Reshaping a nanobody against a bacterial ferritin-like protein

The surface this nanobody covers is built mostly from helices. It mixes nonpolar and aromatic side chains with charges of both signs, and it belongs to a bacterial ferritin-like domain-containing protein.

Target: MKSRIFVKNLVQEIYRAHEAKKDIVLPGTQTSELPVEIIKHWLNFAVYYERTAVAFIGKWIKDYTQPDVIINFAHQIEDEANHYVWLRKHLASYGILPEDFTPPEEWRYLMEEYYPSLPTLVERLAAHNIASETGVLGFMEFNMNRFPPGIKETVAKVAKDELYHVTFGERLLIKYCITEELQEKARKATFEALDLMKKAREVFVSI

Starting nanobody: QVQLQESGGGLVQPGGSLRLSCAASGTSLFYGYLGWYRQAPGKERELVASIFAAEDTEYAESVEGRFTISRDNVKNTLYLQMNSLKPEDTAMYYCRDEYRESWGQGTQVTVSS

The two are predicted to dock like this:
Amino acid sequence: MKSRIFVKNLVQEIYRAHEAKKDIVLPGTQTSELPVEIIKHWLNFAVYYERTAVAFIGKWIKDYTQPDVIINFAHQIEDEANHYVWLRKHLASYGILPEDFTPPEEWRYLMEEYYPSLPTLVERLAAHNIASETGVLGFMEFNMNRFPPGIKETVAKVAKDELYHVTFGERLLIKYCITEELQEKARKATFEALDLMKKAREVFVSI
Amino acid sequence: QVQLQESGGGLVQPGGSLRLSCAASGTSLFYGYLGWYRQAPGKERELVASIFAAEDTEYAESVEGRFTISRDNVKNTLYLQMNSLKPEDTAMYYCRDEYRESWGQGTQVTVSS
Repeated sequence: MKSRIFVKNLVQEIYRAHEAKKDIVLPGTQTSELPVEIIKHWLNFAVYYERTAVAFIGKWIKDYTQPDVIINFAHQIEDEANHYVWLRKHLASYGILPEDFTPPEEWRYLMEEYYPSLPTLVERLAAHNIASETGVLGFMEFNMNRFPPGIKETVAKVAKDELYHVTFGERLLIKYCITEELQEKARKATFEALDLMKKAREVFVSI
Repeated sequence: QVQLQESGGGLVQPGGSLRLSCAASGTSLFYGYLGWYRQAPGKERELVASIFAAEDTEYAESVEGRFTISRDNVKNTLYLQMNSLKPEDTAMYYCRDEYRESWGQGTQVTVSS
């Protein structure tokens, strides 16, 4: 399949998968603000996510010599590091240290084993940059008005950066995901990631 | 569901220009596959321009070289710059978020001869 058509179709399927899971939401009624314990809960996971993203993208970037891959992953590493610093500040305002957080096994596997283990560029881009980041973006957009103003401002900046990560992921997939073999790998990694993310979200909302 | 709102339509003379804008509701961000469509009286809705992966653009043959689709990430707004307008460009113009499959309400463009 032509890579442009493949990528358009894949991303369409990803958005349909996210829509089918939209009712896995934070507990409580839709109000102007989340309960403080839910905010703390979310911040713990968000800080964990951003720090581990720096780590696995840092592992990935050493595999490449292509200038366009290197510059975009380097930009993403900086973005994720900034997100970690901003969100960590908010978590600290509640007296919580990221070092005291132990992620549930579903999150640890996803972030510390699954993503780092992906072997190819097309699997890495499809699974994380597109499948995962669009899910994270959708979750933040849905809940944006439920955060206190200071945290809402941070979430808005994070969401804008995540959109950039999705966008360059699409561009690089169009360029590099050019064979049926690569397309099959990208598709398989996409749906594996979507399944793992669904399980991770179910655990997150059950607490 | 993303709610979309177009603006910038109106009456213009042949050879004139208009810029259409499309804004997403609330905190929604436009994702990477967006389009402008138009529907002339008595005709079916047709794709005018699309933008994919930030800068990958496609145009209907009838508007290529005259219309430019663009996105402003700061303003979270999709644009259609329409230059050298012709009476044949008279239509209701709609934006669409292709991935979310969401339509705007439309904005009328009328090019009077």

Structures and binding outcomes here are all computer predictions, not measurements. Residues are numbered sequentially along each chain, without an antibody numbering scheme. Every substitution is in the nanobody's binding loops, CDR1 to CDR3, and each variant is built from and compared with the incumbent, the best design so far.

What does G to I at position 32 do? This CDR1 glycine only grazes the target's E170.

Prediction: affinity decreases. The isoleucine reaches the target's L163, but the binder's Y99 loses its hydrogen bond to target E170. The added bulk may disturb neighboring contacts.

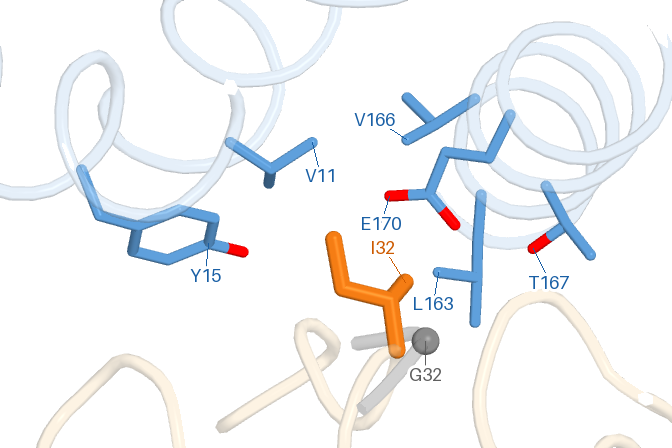
G to I at position 32 near target L163 and E170, with the old side chain gray, the new one orange and target residues blue. Here and below, any dashes link polar atoms that lie close in one sampled model; a bond that most other predictions lack is treated as absent in the text.

How about Y to L at position 31 with Y to F at position 99? In CDR1, Y31 rests on the target's Y15, L137 and L163. In CDR3, Y99 lies against target V11, Q12 and Y15 and hydrogen-bonds to Q12 and E170.

Prediction: a loss. Leucine keeps only L163, while phenylalanine keeps the packing but neither hydrogen bond. Either substitution could be responsible.

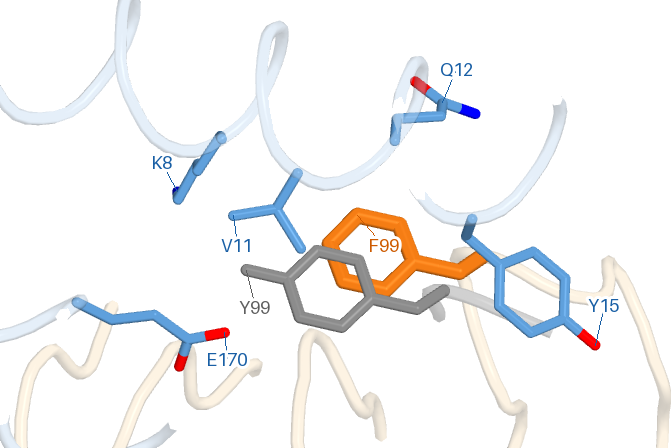
Y to F at position 99, with target V11, Q12, Y15 and E170.

What follows from Y to E at position 33? This CDR1 tyrosine leans on the target's K8.

Prediction: affinity increases, and the variant becomes the incumbent. Glutamate still lies against K8 and adds a salt bridge. In this setting, the charge pair probably outweighs another loss of the bond between binder Y99 and target E170.

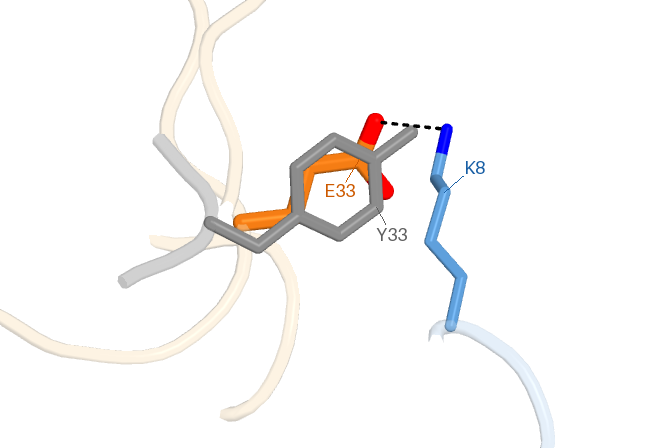
Y to E at position 33, beside target K8.

What happens with L to I at position 29, Y to M at 31 and E to P at 58? L29 in CDR1 touches the target's A159 and L163, and its backbone bonds to E141. Y31 covers target Y15, L137 and L163, and E58 in CDR2 now pairs with target R4.

Prediction: the variant is less likely to bind. Isoleucine keeps the backbone bond, but methionine holds only L137 and proline makes no lasting contact. Thinner packing and the missing salt bridge may both matter.

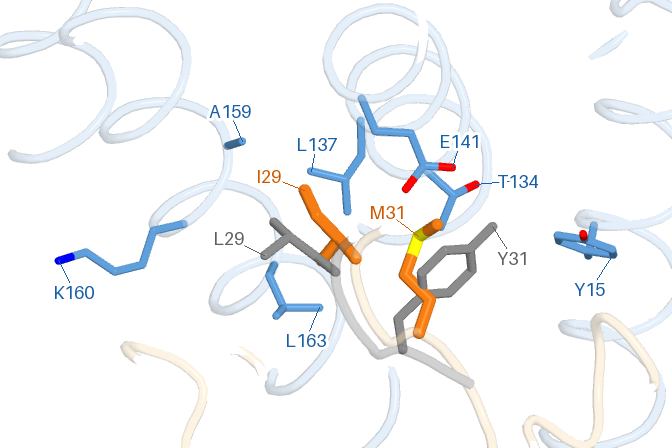
L to I at position 29 and Y to M at 31, near target Y15, L137, E141 and L163.

And F to Y at position 52 with E to S at 58? F52 in CDR2 nestles among the target's V7, K8, V11, E170 and I174, while E58 pairs with target R4.

Prediction: a large loss. The model cannot place this variant reliably, so contacts offer no explanation.

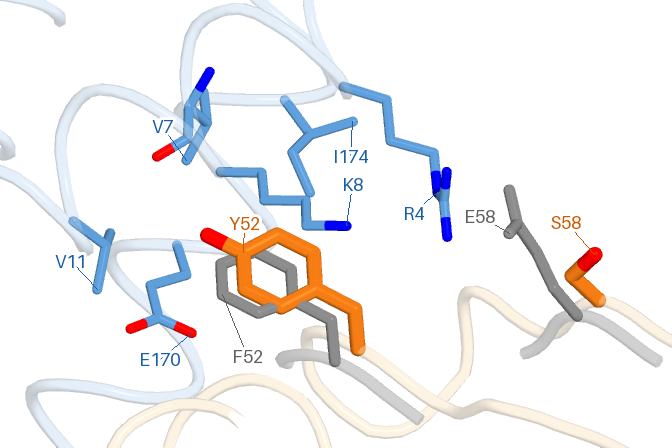
F to Y at position 52 and E to S at 58, with target R4, V7, K8, V11 and I174.

What of T to Y at position 27 and A to H at 53? T27 in CDR1 bonds to the backbone of the target's E141 and touches M144. A53 in CDR2 sits against target E170.

Prediction: affinity falls sharply. No dependable pose emerges, and the cost cannot be assigned to either larger side chain.

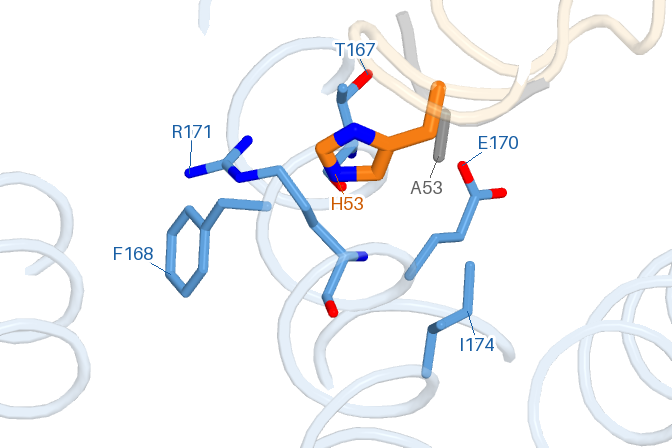
A to H at position 53, laid onto the incumbent's pose near target T167, E170 and R171.

How do S to Y at position 28 and L to F at 29 fare? S28 in CDR1 just brushes the target's E141, and L29 contacts target E141, A159 and L163.

Prediction: a gain, and both substitutions carry forward. Tyrosine lies on E141 and hydrogen-bonds to target Q30. Phenylalanine keeps the backbone bond and spreads across target L137, E141, A159 and L163. Together the rings seem to cover this partly nonpolar patch more fully.

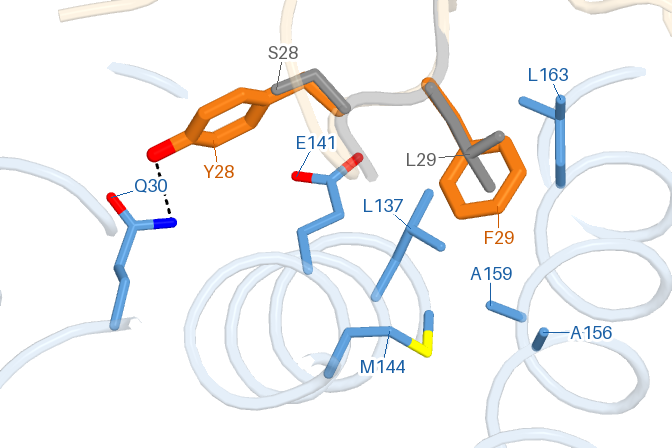
S to Y at position 28 and L to F at 29, with target Q30, L137, E141, A159 and L163.

What comes of Y to T at position 31, F to Q at 52 and Y to E at 99? Y31 now touches the target's T134, L137 and L163, F52 sits between target V7 and I174, and Y99 covers target V11 and Y15.

Prediction: the variant is much less likely to bind. Threonine bonds to target Y15, but glutamine touches only target R4, and glutamate lands near the target's negative E170. Lost packing and charge repulsion are both plausible causes.

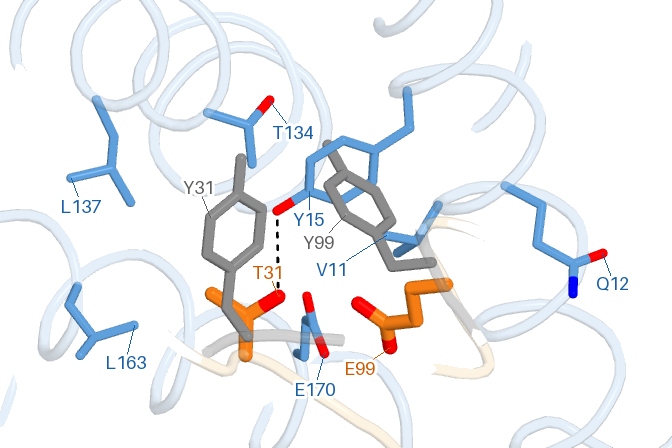
Y to T at position 31 and Y to E at 99, near target V11, Y15, L163 and E170.

What about G to N at position 32? The glycine makes only glancing contact with the target's V11 and E170.

Prediction: a large loss. Asparagine hydrogen-bonds to target T167 and E170, yet binder T27 loses its packing on target E141 and M144. As with isoleucine, a side chain here may shift the loop at a cost its new contacts cannot repay.

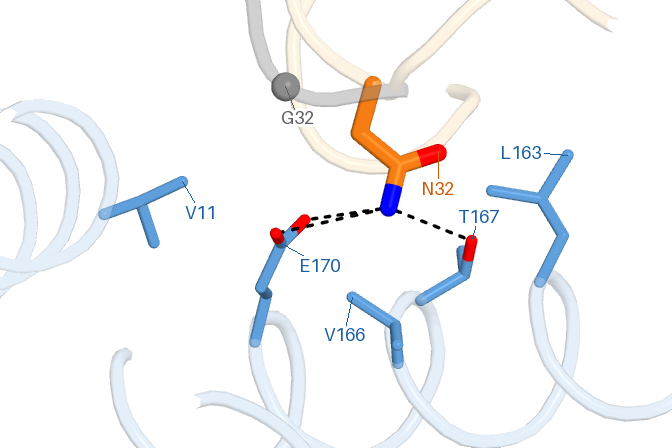
G to N at position 32, beside target T167 and E170.

How does the model treat Y to H at position 28, D to S at 56 and R to D at 100? Y28 contacts the target's Q30 and E141. D56 in CDR2 forms a salt bridge with target R4, and R100 in CDR3 forms one with target E141.

Prediction: affinity drops steeply. Histidine bonds to E141, serine to R4 and aspartate to target Y15, but both salt bridges vanish. Hydrogen bonds may be poor replacements for these charge pairs.

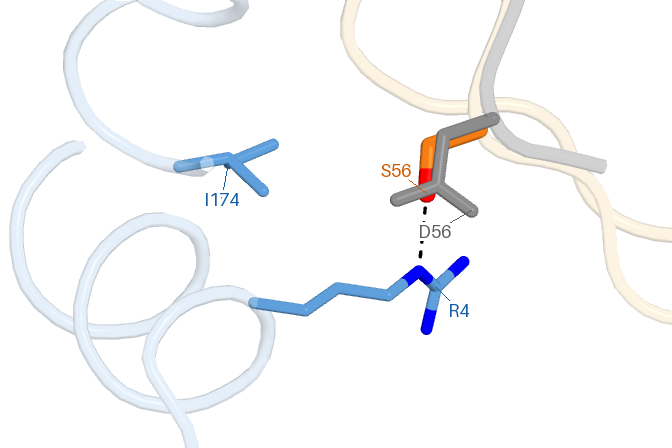
D to S at position 56, with target R4 and I174.

What results from F to E at position 52, Y to I at 99 and R to Y at 100? F52 touches the target's V7, K8, V11, E170 and I174, Y99 covers target V11 and Y15, and R100 pairs with target E141.

Prediction: binding is far less likely. The model finds no trustworthy arrangement, leaving the cause unresolved.

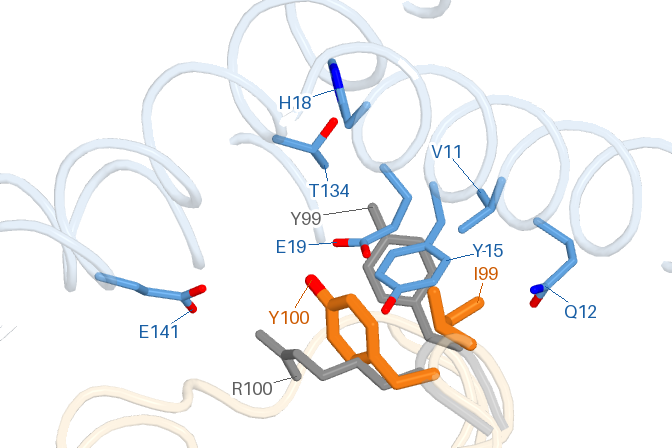
Y to I at position 99 and R to Y at 100, laid onto the incumbent's pose near target V11, Y15 and E141.

And A to L at position 53 with E to D at 55? A53 touches the target's E170 and R171, and E55, also in CDR2, rests on target R171.

Prediction: affinity decreases. Leucine adds contact with target T167, but aspartate loses hold of R171, and binder F52 slips off target V11. The shorter acid may lack the necessary reach, though it is not tested alone.

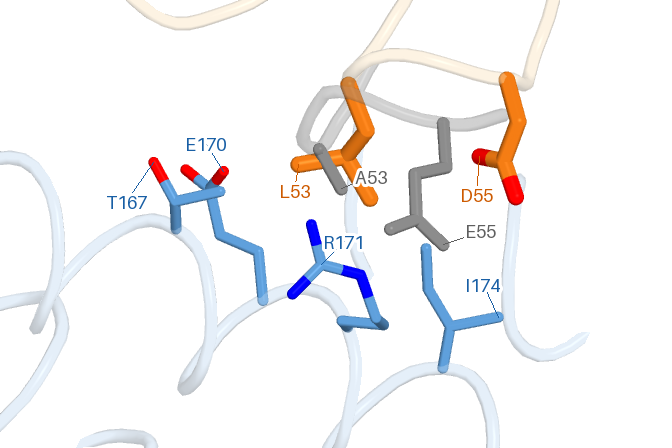
A to L at position 53 and E to D at 55, with target T167, E170 and R171.

What does A to P at position 53 do? The alanine lies against the target's E170 and R171.

Prediction: a large loss, with no reliable pose to inspect. Proline restricts the backbone and removes an amide hydrogen, so it may distort CDR2.

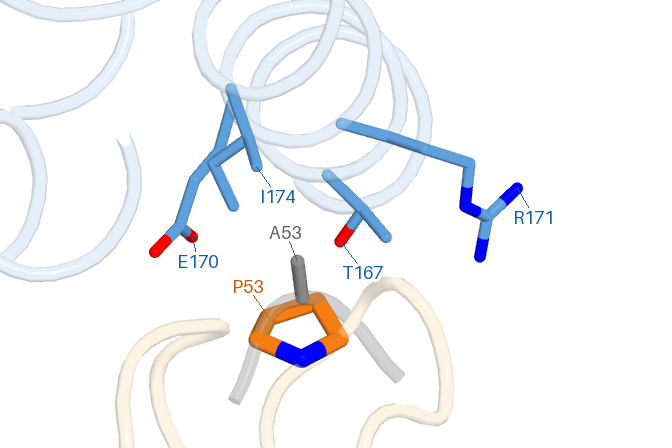
A to P at position 53, near target E170 and R171.

How about Y to I at position 31, E to Y at 33 and A to L at 53? Y31 touches the target's T134, L137 and L163, E33 pairs with target K8, and A53 meets target E170 and R171.

Prediction: a large gain, and all three substitutions enter the incumbent. Isoleucine spans target Y15 and L163, the restored tyrosine leans on K8, and leucine lies along E170 and R171, with a backbone bond to R171. Binder Y99 regains its bond to target E170. Since leucine at 53 also appears in a losing variant, and glutamate at 33 helped earlier, the benefit probably depends on the combination.

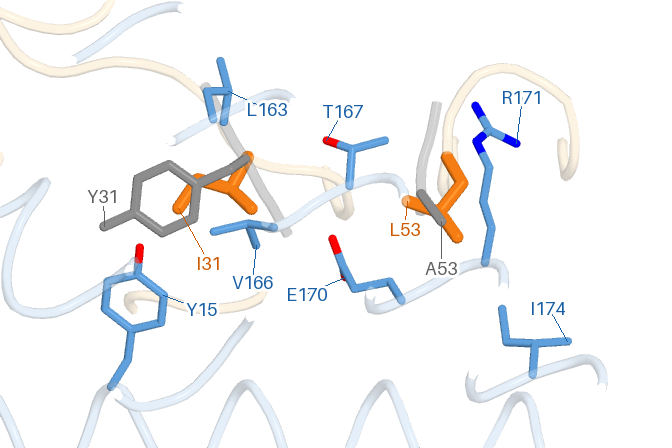
Y to I at position 31 and A to L at 53, with target Y15, L163, E170 and R171.

What happens with F to T at position 52 and Y to E at 99? F52 now touches the target's R4, K8 and I174. Y99 spans target K8, V11, Q12, Y15 and E170.

Prediction: the variant is much less likely to bind. Threonine has no stable contact, and glutamate keeps only Q12 and Y15. Removing both rings probably leaves the middle of the interface underfilled.

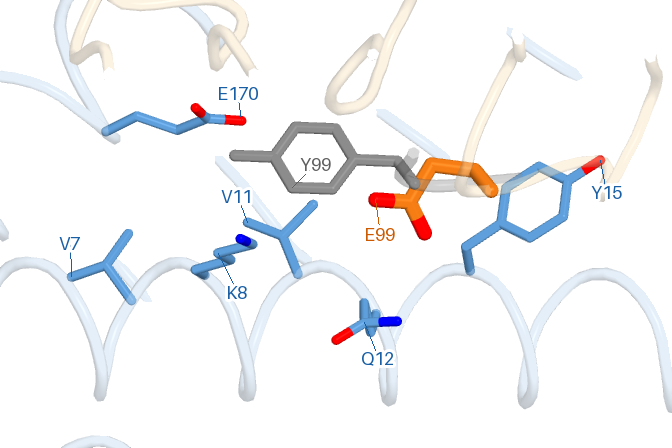
Y to E at position 99, with target K8, V11, Q12, Y15 and E170.

What of I to Y at position 31 and Y to D at 33? I31 sits against the target's Y15 and L163, and Y33 against target K8.

Prediction: affinity decreases sharply. Tyrosine adds a hydrogen bond to Y15 and touches target V166, while aspartate meets K8 without a salt bridge. Binder Y99 loses its packing on target K8 and Q12, which may contribute, but the contacts do not fully explain the drop.

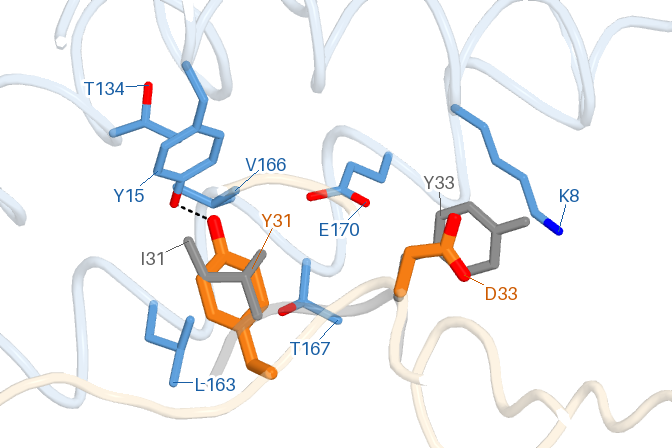
I to Y at position 31 and Y to D at 33, near target K8, Y15, L163 and V166.

The best design overall has S to Y at position 28, L to F at 29, Y to I at 31 and A to L at 53, with position 33 back at tyrosine. Its modelled interface is confident, and its predicted binding is far better than the starting nanobody's.

Final nanobody: QVQLQESGGGLVQPGGSLRLSCAASGTYFFIGYLGWYRQAPGKERELVASIFLAEDTEYAESVEGRFTISRDNVKNTLYLQMNSLKPEDTAMYYCRDEYRESWGQGTQVTVSS

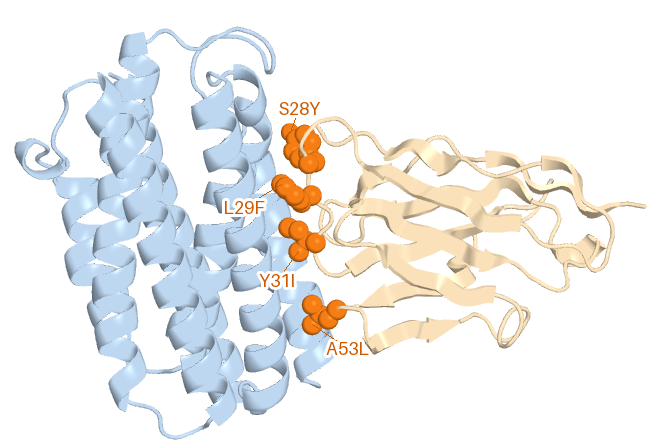
The final complex, with the target pale blue, the binder pale orange and side chains that differ from the start as orange spheres.

The predictions favor a binder with a well-packed center and matched charges around it. In CDR1, that means aromatics at 28 and 29 over the target's L137, E141, A159 and L163, isoleucine at 31 against target Y15 and L163, and tyrosine at 33 on target K8. Leucine at 53 suits target E170 and R171 in that combination. Binder F52 belongs near target K8 and I174, and binder Y99 across target V11, Y15 and E170. Every variant replacing either ring fares worse, though always alongside other substitutions.

At the rim, the favored design pairs binder E55, D56, R100 and E101 with target R171, R4, E141 and R16, respectively. The predictions argue against enlarging the binder's glycine at 32, putting proline at 53, placing an acid at 99 beside target E170, or giving up the rim's salt bridges for hydrogen bonds.